# Fitting a minibinder to the strands of Imm1

A tyrosine sits on a strand of the immunity protein Imm1, from Actinomycetes, offering a broad ring to lean against and a hydroxyl group for hydrogen bonding. Together with a nearby proline, methionine and valine, it marked the site addressed by a 77-residue minibinder.

The target sequence: MQALSSGEDVMWTAGGAWRADGEDLADGEVDAWLGGISAALNDCGVELHLATVTGPFDEDSAGYALAVNGTPRYLYMYAADEPKVPATEDPWMECSIAPAAEVNRLLEVAGSSRRLALFWPGGNDGFSVLGEESVLRRAGERGLTSGSWDCVIP

The starting binder: RRRRRFRLLTREERREIFERAKEELEEMGYENVRIDDEGYFLLFEKDGEKYFALIERENEVSVNHNGDIVAYIPIPQ

The predicted pose of the binder on its target:
Amino acid sequence: MQALSSGEDVMWTAGGAWRADGEDLADGEVDAWLGGISAALNDCGVELHLATVTGPFDEDSAGYALAVNGTPRYLYMYAADEPKVPATEDPWMECSIAPAAEVNRLLEVAGSSRRLALFWPGGNDGFSVLGEESVLRRAGERGLTSGSWDCVIP
Amino acid sequence: RRRRRFRLLTREERREIFERAKEELEEMGYENVRIDDEGYFLLFEKDGEKYFALIERENEVSVNHNGDIVAYIPIPQ
């Protein structure tokens, strides 16, 4: 662990933060990302079950689709005439937002006050944080006011 | 001749395939068979268990249960 970075790495992993690099997510890593949060979600009353319906590079794939607790969704589709080219302008953002929104729906159904928030300090280098909604909203407001990071609680 | 899009069908083409798949699934005892809001999956249930299907080919769907493909069902024309 580096001096400042290693403290942050431990806090991010053990303290409810997980890396969510949009390029990696759009390349098929959403299930690994959410799988890494699974134990913490279980502590909040959410038992997470994930299945990759079709990976973005699977043969004859129409796009990237994931099932969360038995509910399938395309995170993105390929363009009609261009296989392996996402139809959306921002597959990195879509692969972050939609899965986090589904996690937050599950947390709401479980009666938890905790939410999964997405933070971007720059580019597509994002991370997610599981925490109390009011704390996350204040952190997001601080980042927006200071110009230091963007935040979404989907 | 240009190749068609791989499994990218129009919404209406998917609906037509799913309507026929629904008939097959209902004959097999599945219930509450409906197309999802986006029109890409067929959602259904049996004995309290959740299932979904997606189109593999114009005449075939795969059935998913608990993260596994449990069947491939041909769709008659």
């Amino acid at each position: 662990m580096q001096a400042l970075s290693s403290g942050e790495d431990v806090m991010w992993t053990a303290g409810g933060a997980w890396r969510a690099d949009g390029e990696d997510l759009a390349d098929g890593e959403v299930d690994a990302w959410l799988g890494g949060i699974s134990a913490a979600l279980n502590d909040c009353g959410v038992e997470l079950h994930l299945a990759t319906v079709t990976g973005p590079f699977d043969e004859d794939s129409a796009g990237y689709a994931l099932a969360v607790n038995g509910t399938p969704r395309y995170l993105y589709m390929y363009a009609a005439d261009e296989p392996k080219v996402p139809a959306t302008e921002d597959p990195w953002m879509e692969c972050s937002i939609a899965p986090a929104a589904e996690v937050n729906r599950l947390l709401e159904v479980a009666g938890s006050s905790r939410r999964l928030a997405l933070f971007w300090p720059g580019g597509n280098d994002g991370f997610s944080v599981l925490g109390e909604e009011s704390v996350l909203r204040r952190a997001g407001e601080r980042g927006l006011t200071s110009g230091s990071w963007d935040c979404v609680i989907p | 001749r240009r190749r068609r899009r791989f499994r990218l069908l129009t919404r209406e083409e998917r609906r037509e395939i799913f309507e026929r798949a629904k008939e097959e699934l209902e004959e097999m005892g599945y219930e509450n068979v409906r197309i999802d809001d986006e029109g890409y999956f067929l959602l259904f249930e049996k004995d309290g268990e959740k299932y979904f299907a997606l189109i593999e080919r114009e005449n075939e769907v795969s059935v998913n249960h608990n993260g596994d493909i449990v069947a491939y069902i041909p769709i008659p024309q």

Every structure and binding verdict here came from computation rather than experiment.

In the starting model, that tyrosine, the target's Y74, met the binder's loop residues Y40 and F41. From the binder's strands, L43 and F52 rested against the target's P72, F52 and L54 reached its V53, and K50 hydrogen-bonded to its T71 and the backbone of its N69. The binder's F6 and L8 lay against the target's loops.

A script made each design by changing the template, meaning the best binder up to that point. Changes were carried forward only when a design outperformed it.

## 1. R5->A

The binder's R5, a loop arginine with no lasting target contact, was trimmed to alanine. In the prediction, R5->A seemed inconsequential for binding, and the template stayed as it was.

Alanine made no steady contact either, and the binder's L8 lost touch with the target's A80. The long, charged side chain was apparently dispensable.

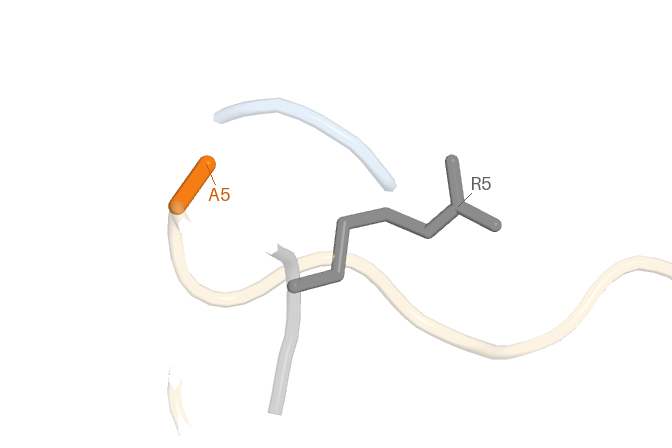
R5->A, with the old binder laid onto the new pose and no target residue near enough to draw; close-ups show old side chains in gray, new ones in orange and target residues in blue. Here and below, any dashes link polar atoms that lie close in one sampled model; the text follows the consensus of the predictions, so the two can differ.

## 2. R5->P and Y40->F

Proline replaced the binder's idle R5, while Y40, which lay against the target's Y74 and M77, became phenylalanine. This variant was predicted to bind about as strongly as the template and was not kept.

P5 stayed clear of the target, and F40 kept the tyrosine's partners. That suggested the position worked through nonpolar contact, with little need for a hydroxyl.

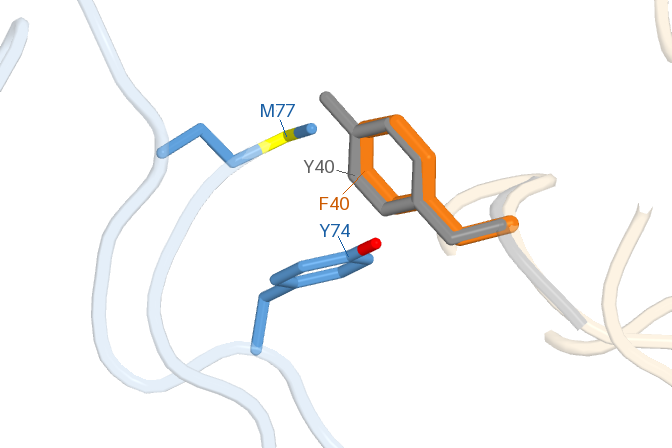
Y40->F beside the target's Y74 and M77.

## 3. R5->F and L54->F

Phenylalanine went in at both R5 and L54, a residue on the binder's second strand that touched the target's V53. Honestly, the modelled mutant looked like a wash, so neither change stayed.

F5 found no steady partner. F54 reached the target's T54 as well as V53, but the broader contact brought no evident gain.

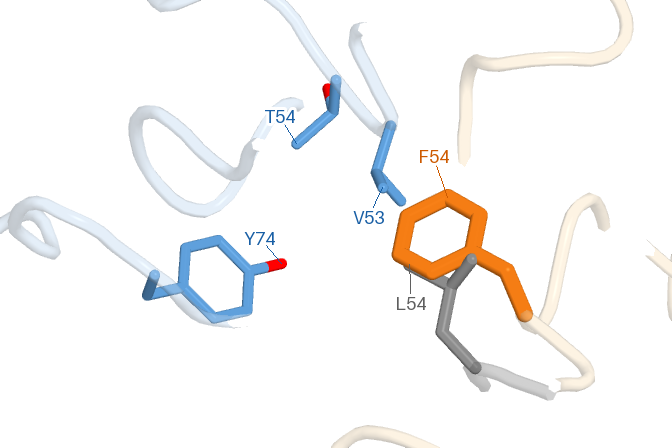
L54->F with the target's V53, T54 and Y74.

## 4. Y40->I

The binder's Y40 traded the ring it held against the target's Y74 and M77 for isoleucine. Judged against the template, the variant's predicted hold was looser, and it was dropped.

The binder could no longer be placed reliably. Isoleucine branches right beside the backbone, a shape that may have suited this loop poorly.

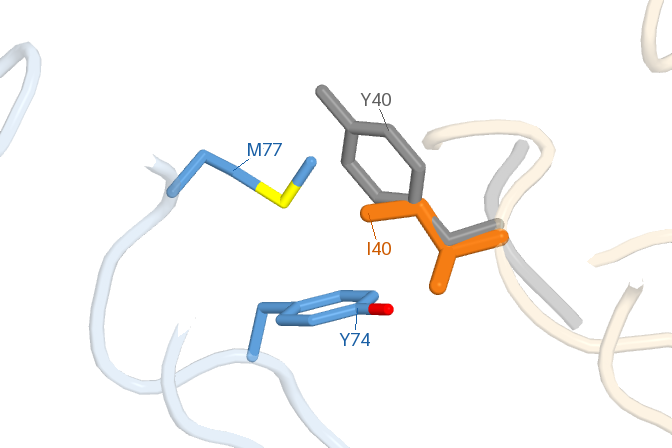
Y40->I, laid onto the earlier pose, near the target's Y74 and M77.

## 5. R5->A and L54->Q

Alanine again replaced the binder's unengaged R5, this time with glutamine in place of L54, the neighbor of the target's V53. The pair seemed favorable to predicted binding, and this design became the template.

The pose shifted. Q54 only grazed the target's V53, T54 and Y74, while the binder's F6 gained contact with Y74 and its R7 reached A62 and hydrogen-bonded to the backbone of A79. The binder's F52 let go of the target's A67. Since R5->A alone had been neutral, glutamine was the likelier cause, perhaps because a flexible polar side chain let the binder settle differently.

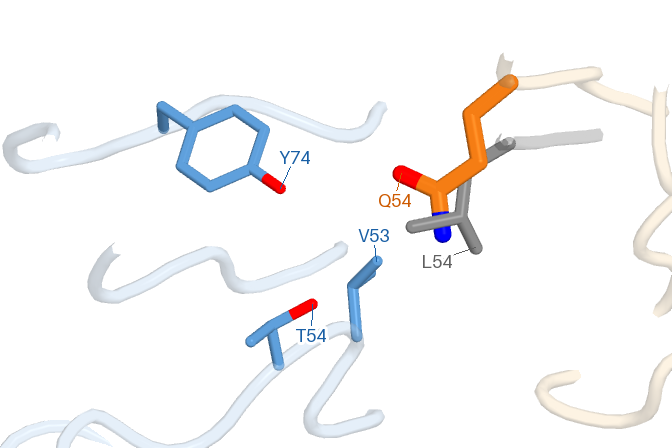
L54->Q among the target's V53, T54 and Y74.

## 6. R3->N and G67->W

The binder's R3, which lay along the target's D60, S61 and A62 and hydrogen-bonded to the S61 backbone, became asparagine. Its G67, a loop glycine just brushing the target's A51, became tryptophan. The variant was predicted to bind far less strongly and was discarded.

N3 touched only D60, bonding to its backbone. W67 spread over the target's H49, L50 and A51 and bonded to the L50 backbone. Those additions may have come at the cost of a loop shape that needed glycine, though the shortened residue 3 could share the blame.

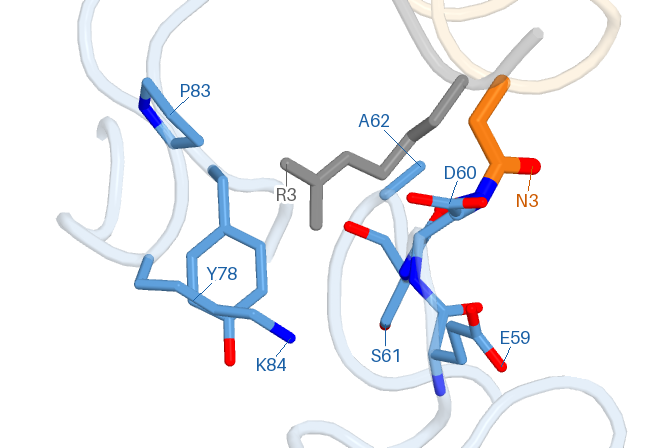
R3->N near target residues including D60, S61 and A62.

## 7. R1->H and F52->M

Histidine replaced the binder's R1, which skimmed the target's D60, and methionine replaced F52, which rested on the target's V53 and P72. This mutant looked like a large step backward in the calculation, and the template stood.

No trustworthy pose emerged. A flexible methionine may have been a poor substitute for a flat ring against valine and proline, but neither change was tested alone.

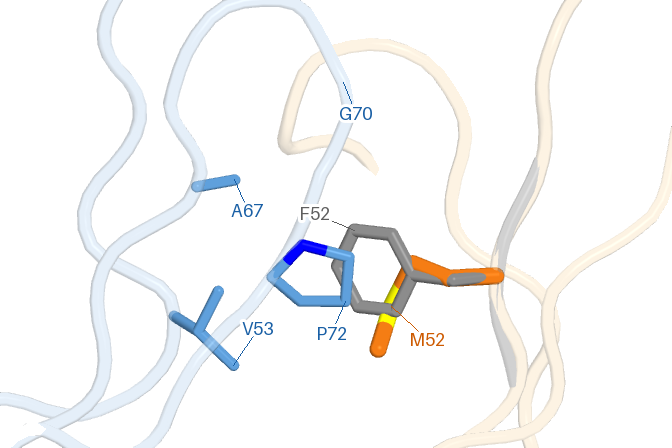
F52->M, laid onto the earlier pose, with the target's V53, A67, G70 and P72.

## 8. R3->H and Q54->N

The binder's R3, stretched along the target's D60 to A62, became histidine. Its Q54, in light contact with the target's V53, T54 and Y74, shortened to asparagine. The computed hold was neither firmer nor looser, and the changes were left behind.

H3 had no steady contact, N54 only brushed V53, and the binder's F52 regained the target's A67. R3's contacts thus looked expendable, which cast suspicion on G67->W in design 6.

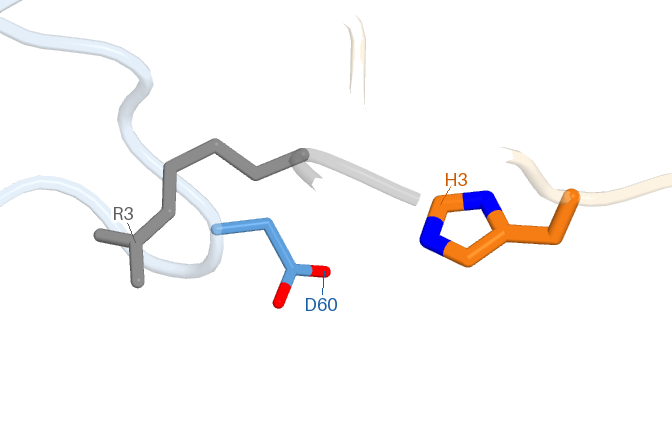
R3->H near the target's D60, with the old binder laid onto the new pose.

## 9. F6->L and Y40->L

Two aromatic loop residues of the binder became leucine: F6, which touched the target's A62 and Y74, and Y40, which touched its Y74 and M77. Together they seemed to make no difference to predicted binding and were not adopted.

Both leucines settled against Y74 and M77, while the binder's R7 traded contact with the target's A62 for A79. Position 40 evidently did not require a ring. Leucine branches farther out than isoleucine, which might explain the contrast with design 4, although the template also differed.

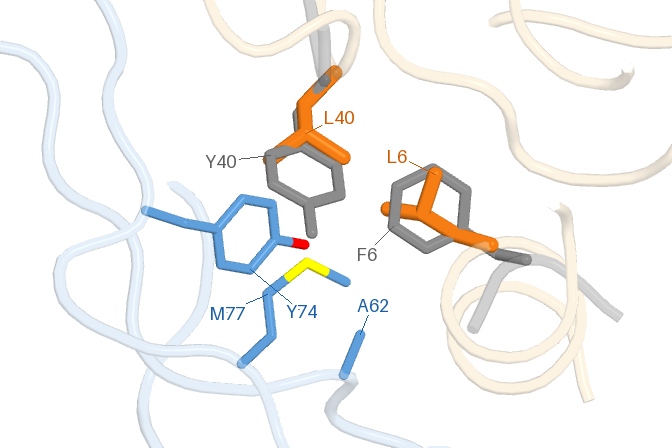
F6->L and Y40->L around the target's A62, Y74 and M77.

## 10. L8->I and G67->L

The binder's L8, in glancing contact with the target's A80, became isoleucine, and G67, at the fringe of the target's A51, became leucine. The variant was expected to bind much less strongly and was set aside.

Its placement was too uncertain to read contacts from. A second bulky replacement for G67 had fared badly, consistent with a loop that favored glycine, though L8->I may also have hurt.

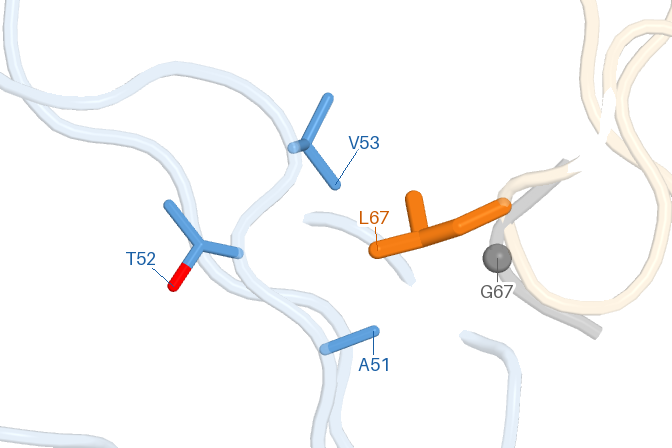
G67->L next to the target's A51, T52 and V53.

## 11. Y40->L and R57->Y

Leucine again replaced the binder's Y40 opposite the target's Y74 and M77. Meanwhile R57, on the binder's second strand and without a steady target partner, became tyrosine. Honestly, the modelled mutant looked like an improvement, and both changes entered the template.

L40 kept the same partners, and Y57 made no lasting contact. The binder's F52 recovered the target's A67, while its R7 lost hydrogen bonds to the backbone of A79 and A80. These contacts did not clearly explain the gain, and neither change could claim it alone.

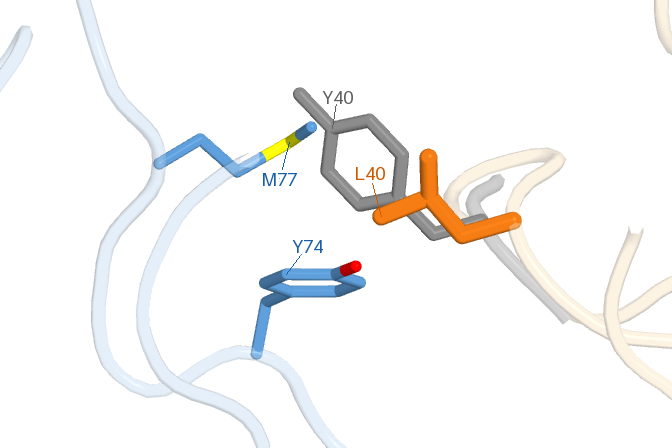
Y40->L facing the target's Y74 and M77.

## 12. F41->R and Q54->R

Arginine replaced both the binder's F41, nestled against the target's V53, P72, R73 and Y74, and its Q54, which grazed V53, T54 and Y74. Against the template, the predicted hold was far looser, and the design was dropped.

No dependable pose was found. Two long, positive side chains plausibly suited this largely nonpolar patch badly, especially with the target's own R73 nearby.

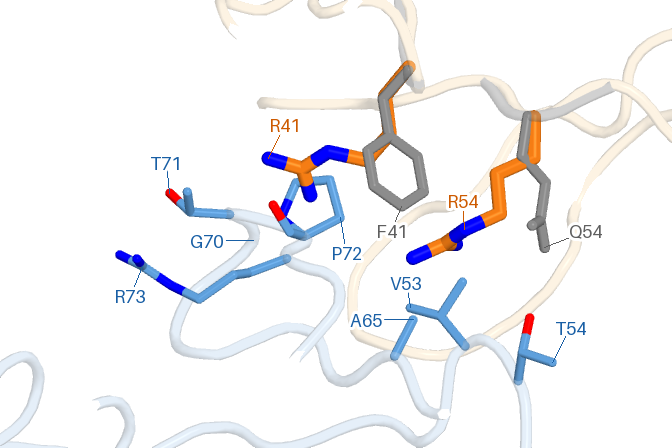
F41->R and Q54->R, laid onto the earlier pose, near target residues including V53, T54, P72 and R73.

## 13. F6->Y and F52->I

The binder's F6, against the target's A62, Y74 and M77, became tyrosine. Its F52, covering the target's V53, A67 and P72, became isoleucine. The pair seemed strongly unfavorable to predicted binding and was not kept.

Y6 lost Y74, and I52 lost A67. The binder's K50 also gave up its hydrogen bonds to N69 and T71, and its R7 left A62. New bonds from Q54 to the target's T54 and Y74, and a contact from F41 to its A65, did not compensate. One reading was that the smaller residue 52 unseated its strand neighbor K50, but F6->Y could have contributed.

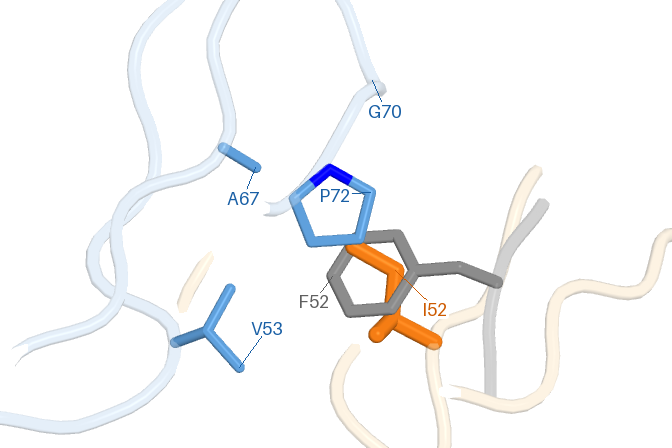
F52->I with the target's V53, A67, G70 and P72.

## 14. F6->L

This time the binder's F6, in contact with the target's A62, Y74 and M77, became leucine with no accompanying change. The variant was predicted to bind about as strongly, so the template kept phenylalanine.

L6 retained those partners. The binder's R7 left A62 but regained its backbone bonds to the target's A79 and A80, and Q54 bonded to Y74. A sizeable nonpolar side chain appeared sufficient at position 6.

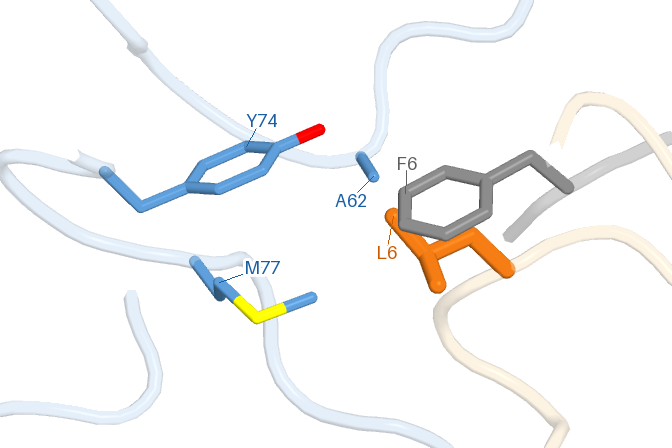
F6->L beside the target's A62, Y74 and M77.

## 15. L40->F and F52->Q

Phenylalanine replaced the binder's L40 at the target's Y74 and M77, and glutamine replaced F52 over its V53, A67 and P72. The mutant looked like a major step backward in the prediction and went no further.

The model could not settle on a pose. Phenylalanine at 40 had been tolerated in design 2, so the likelier culprit was a polar amide facing nonpolar side chains that could not hydrogen-bond with it.

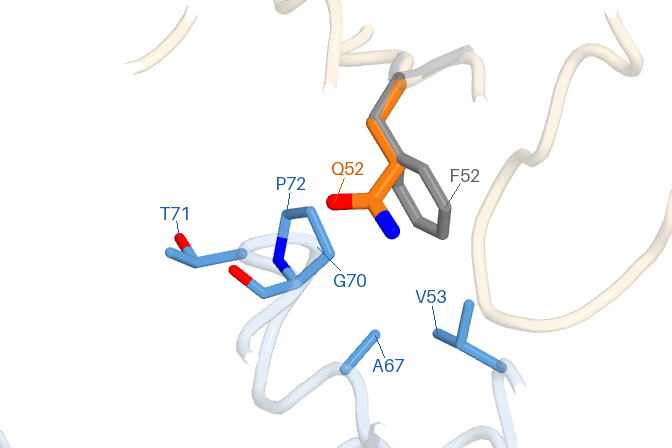
F52->Q, laid onto the earlier pose, near target residues including V53, A67 and P72.

## 16. R7->F and G67->N

The binder's R7, which touched the target's A62 and formed a salt bridge with its D60, became phenylalanine. G67, still skimming the target's A51, became asparagine. The computed hold was much looser than the template's, and both changes were rejected.

F7 lay against the target's A62 and A80, and N67 pressed on A51. Losing the charge pair was a plausible cost, as was losing glycine again, and this design could not separate them.

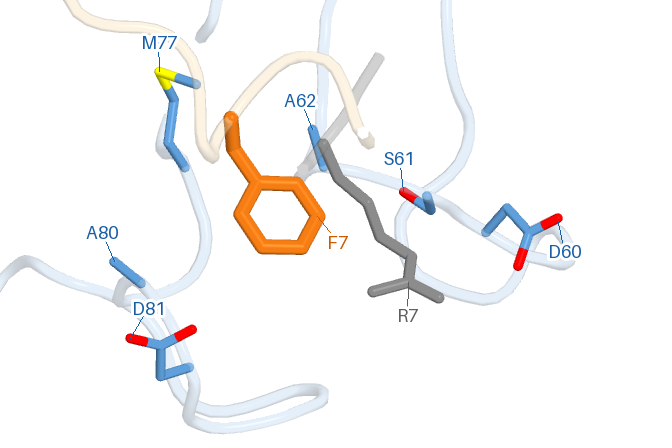
R7->F near target residues including D60, A62 and A80.

## 17. F41->I and K50->R

Isoleucine replaced the binder's F41 against the target's V53 and P72 to Y74. Arginine replaced K50, which touched the target's G70 and hydrogen-bonded to T71 and the N69 backbone. The combination seemed highly unfavorable to modelled binding, leaving the template unchanged.

There was no reliable pose to inspect. Each change preserved general character, nonpolar or positive, so shape probably mattered at one position or both.

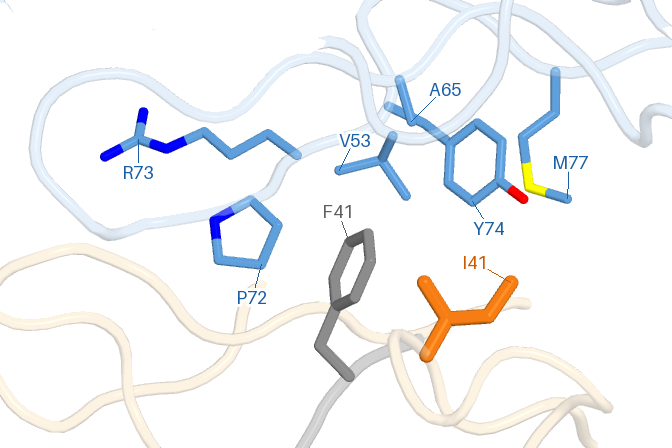
F41->I, laid onto the earlier pose, near target residues including P72, R73 and Y74.

## 18. N64->H

N64, on the binder's third strand, had no steady target contact and was changed to histidine. The variant was predicted to bind more strongly and became the template.

H64 just reached the target's V53, which the binder's F41 no longer touched, and Q54 gained hydrogen bonds to the target's T54 and Y74. The credit belonged to this lone change, but so faint a contact suggested an indirect effect, perhaps through better seating of Q54.

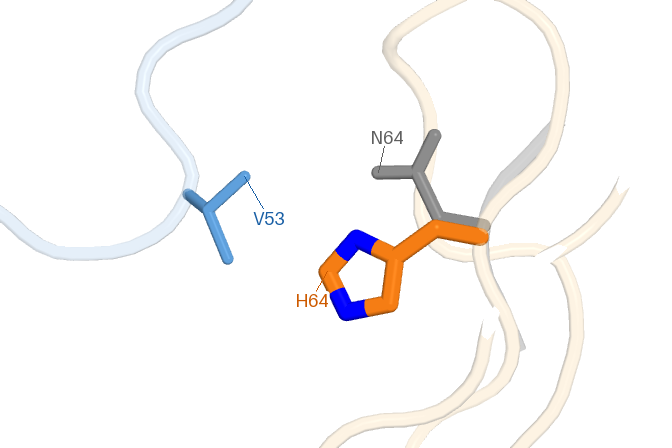
N64->H next to the target's V53.

## 19. F41->H and F52->E

The binder's F41, lying along the target's P72, R73 and Y74, became histidine, and F52, over its V53, A67 and P72, became glutamate. Honestly, the modelled mutant looked like a big step backward, and it was discarded.

The binder's position became uncertain. Both rings around P72 had given way to more polar groups, and burying glutamate's charge there would probably have been especially costly.

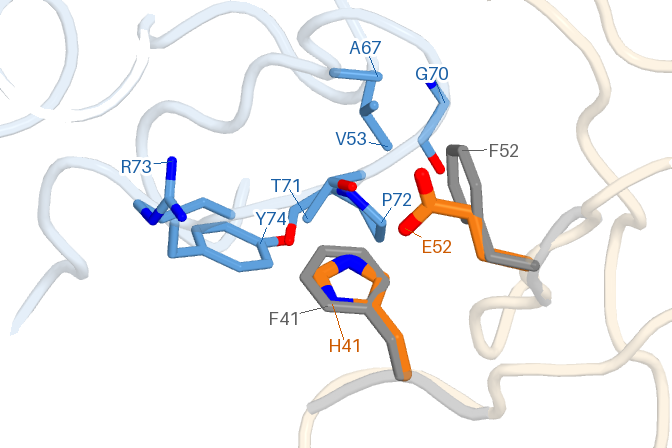
F41->H and F52->E, laid onto the earlier pose, near target residues including V53, A67, P72 and Y74.

## What Imm1 wanted from a binder

Design 18 was the best overall and was predicted to bind far better than the start. It carried R5->A, Y40->L, L54->Q, R57->Y and N64->H.

Its sequence: RRRRAFRLLTREERREIFERAKEELEEMGYENVRIDDEGLFLLFEKDGEKYFAQIEYENEVSVHHNGDIVAYIPIPQ

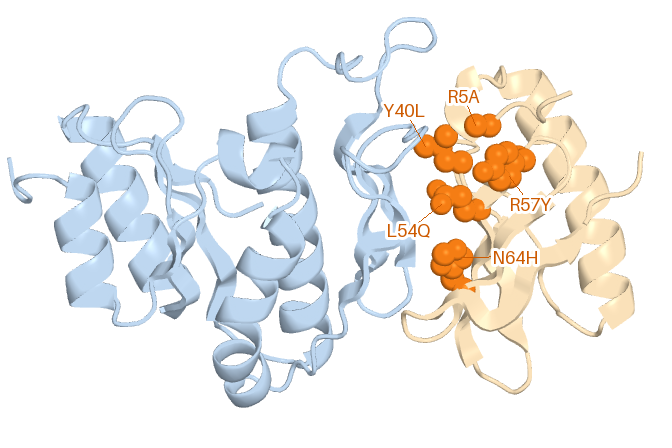
The final complex, with the target in pale blue, the binder in pale orange and side chains that differ from the start as orange spheres.

The predictions favored a nonpolar center, with the binder's F41, L43 and F52 gathered around the target's P72 and F52 extending to V53 and A67. Every design that replaced either phenylalanine fared far worse, although each also carried another change. Beside the target's Y74 and M77 there was more freedom: binder position 6 accepted phenylalanine or leucine, and position 40 accepted tyrosine, phenylalanine or leucine.

Around that center, the favored design used polar side chains. Its K50 hydrogen-bonded to the target's N69 backbone and T71, its R7 paired with D60, and its Q54 bonded to T54 and Y74. Histidine at binder position 64 helped despite minimal contact.

The predictions argued against isoleucine at binder position 40 and against polar, charged or non-aromatic replacements at 41 and 52. On the weaker evidence of paired changes, they also favored keeping lysine at 50, arginine at 7 and glycine at 67.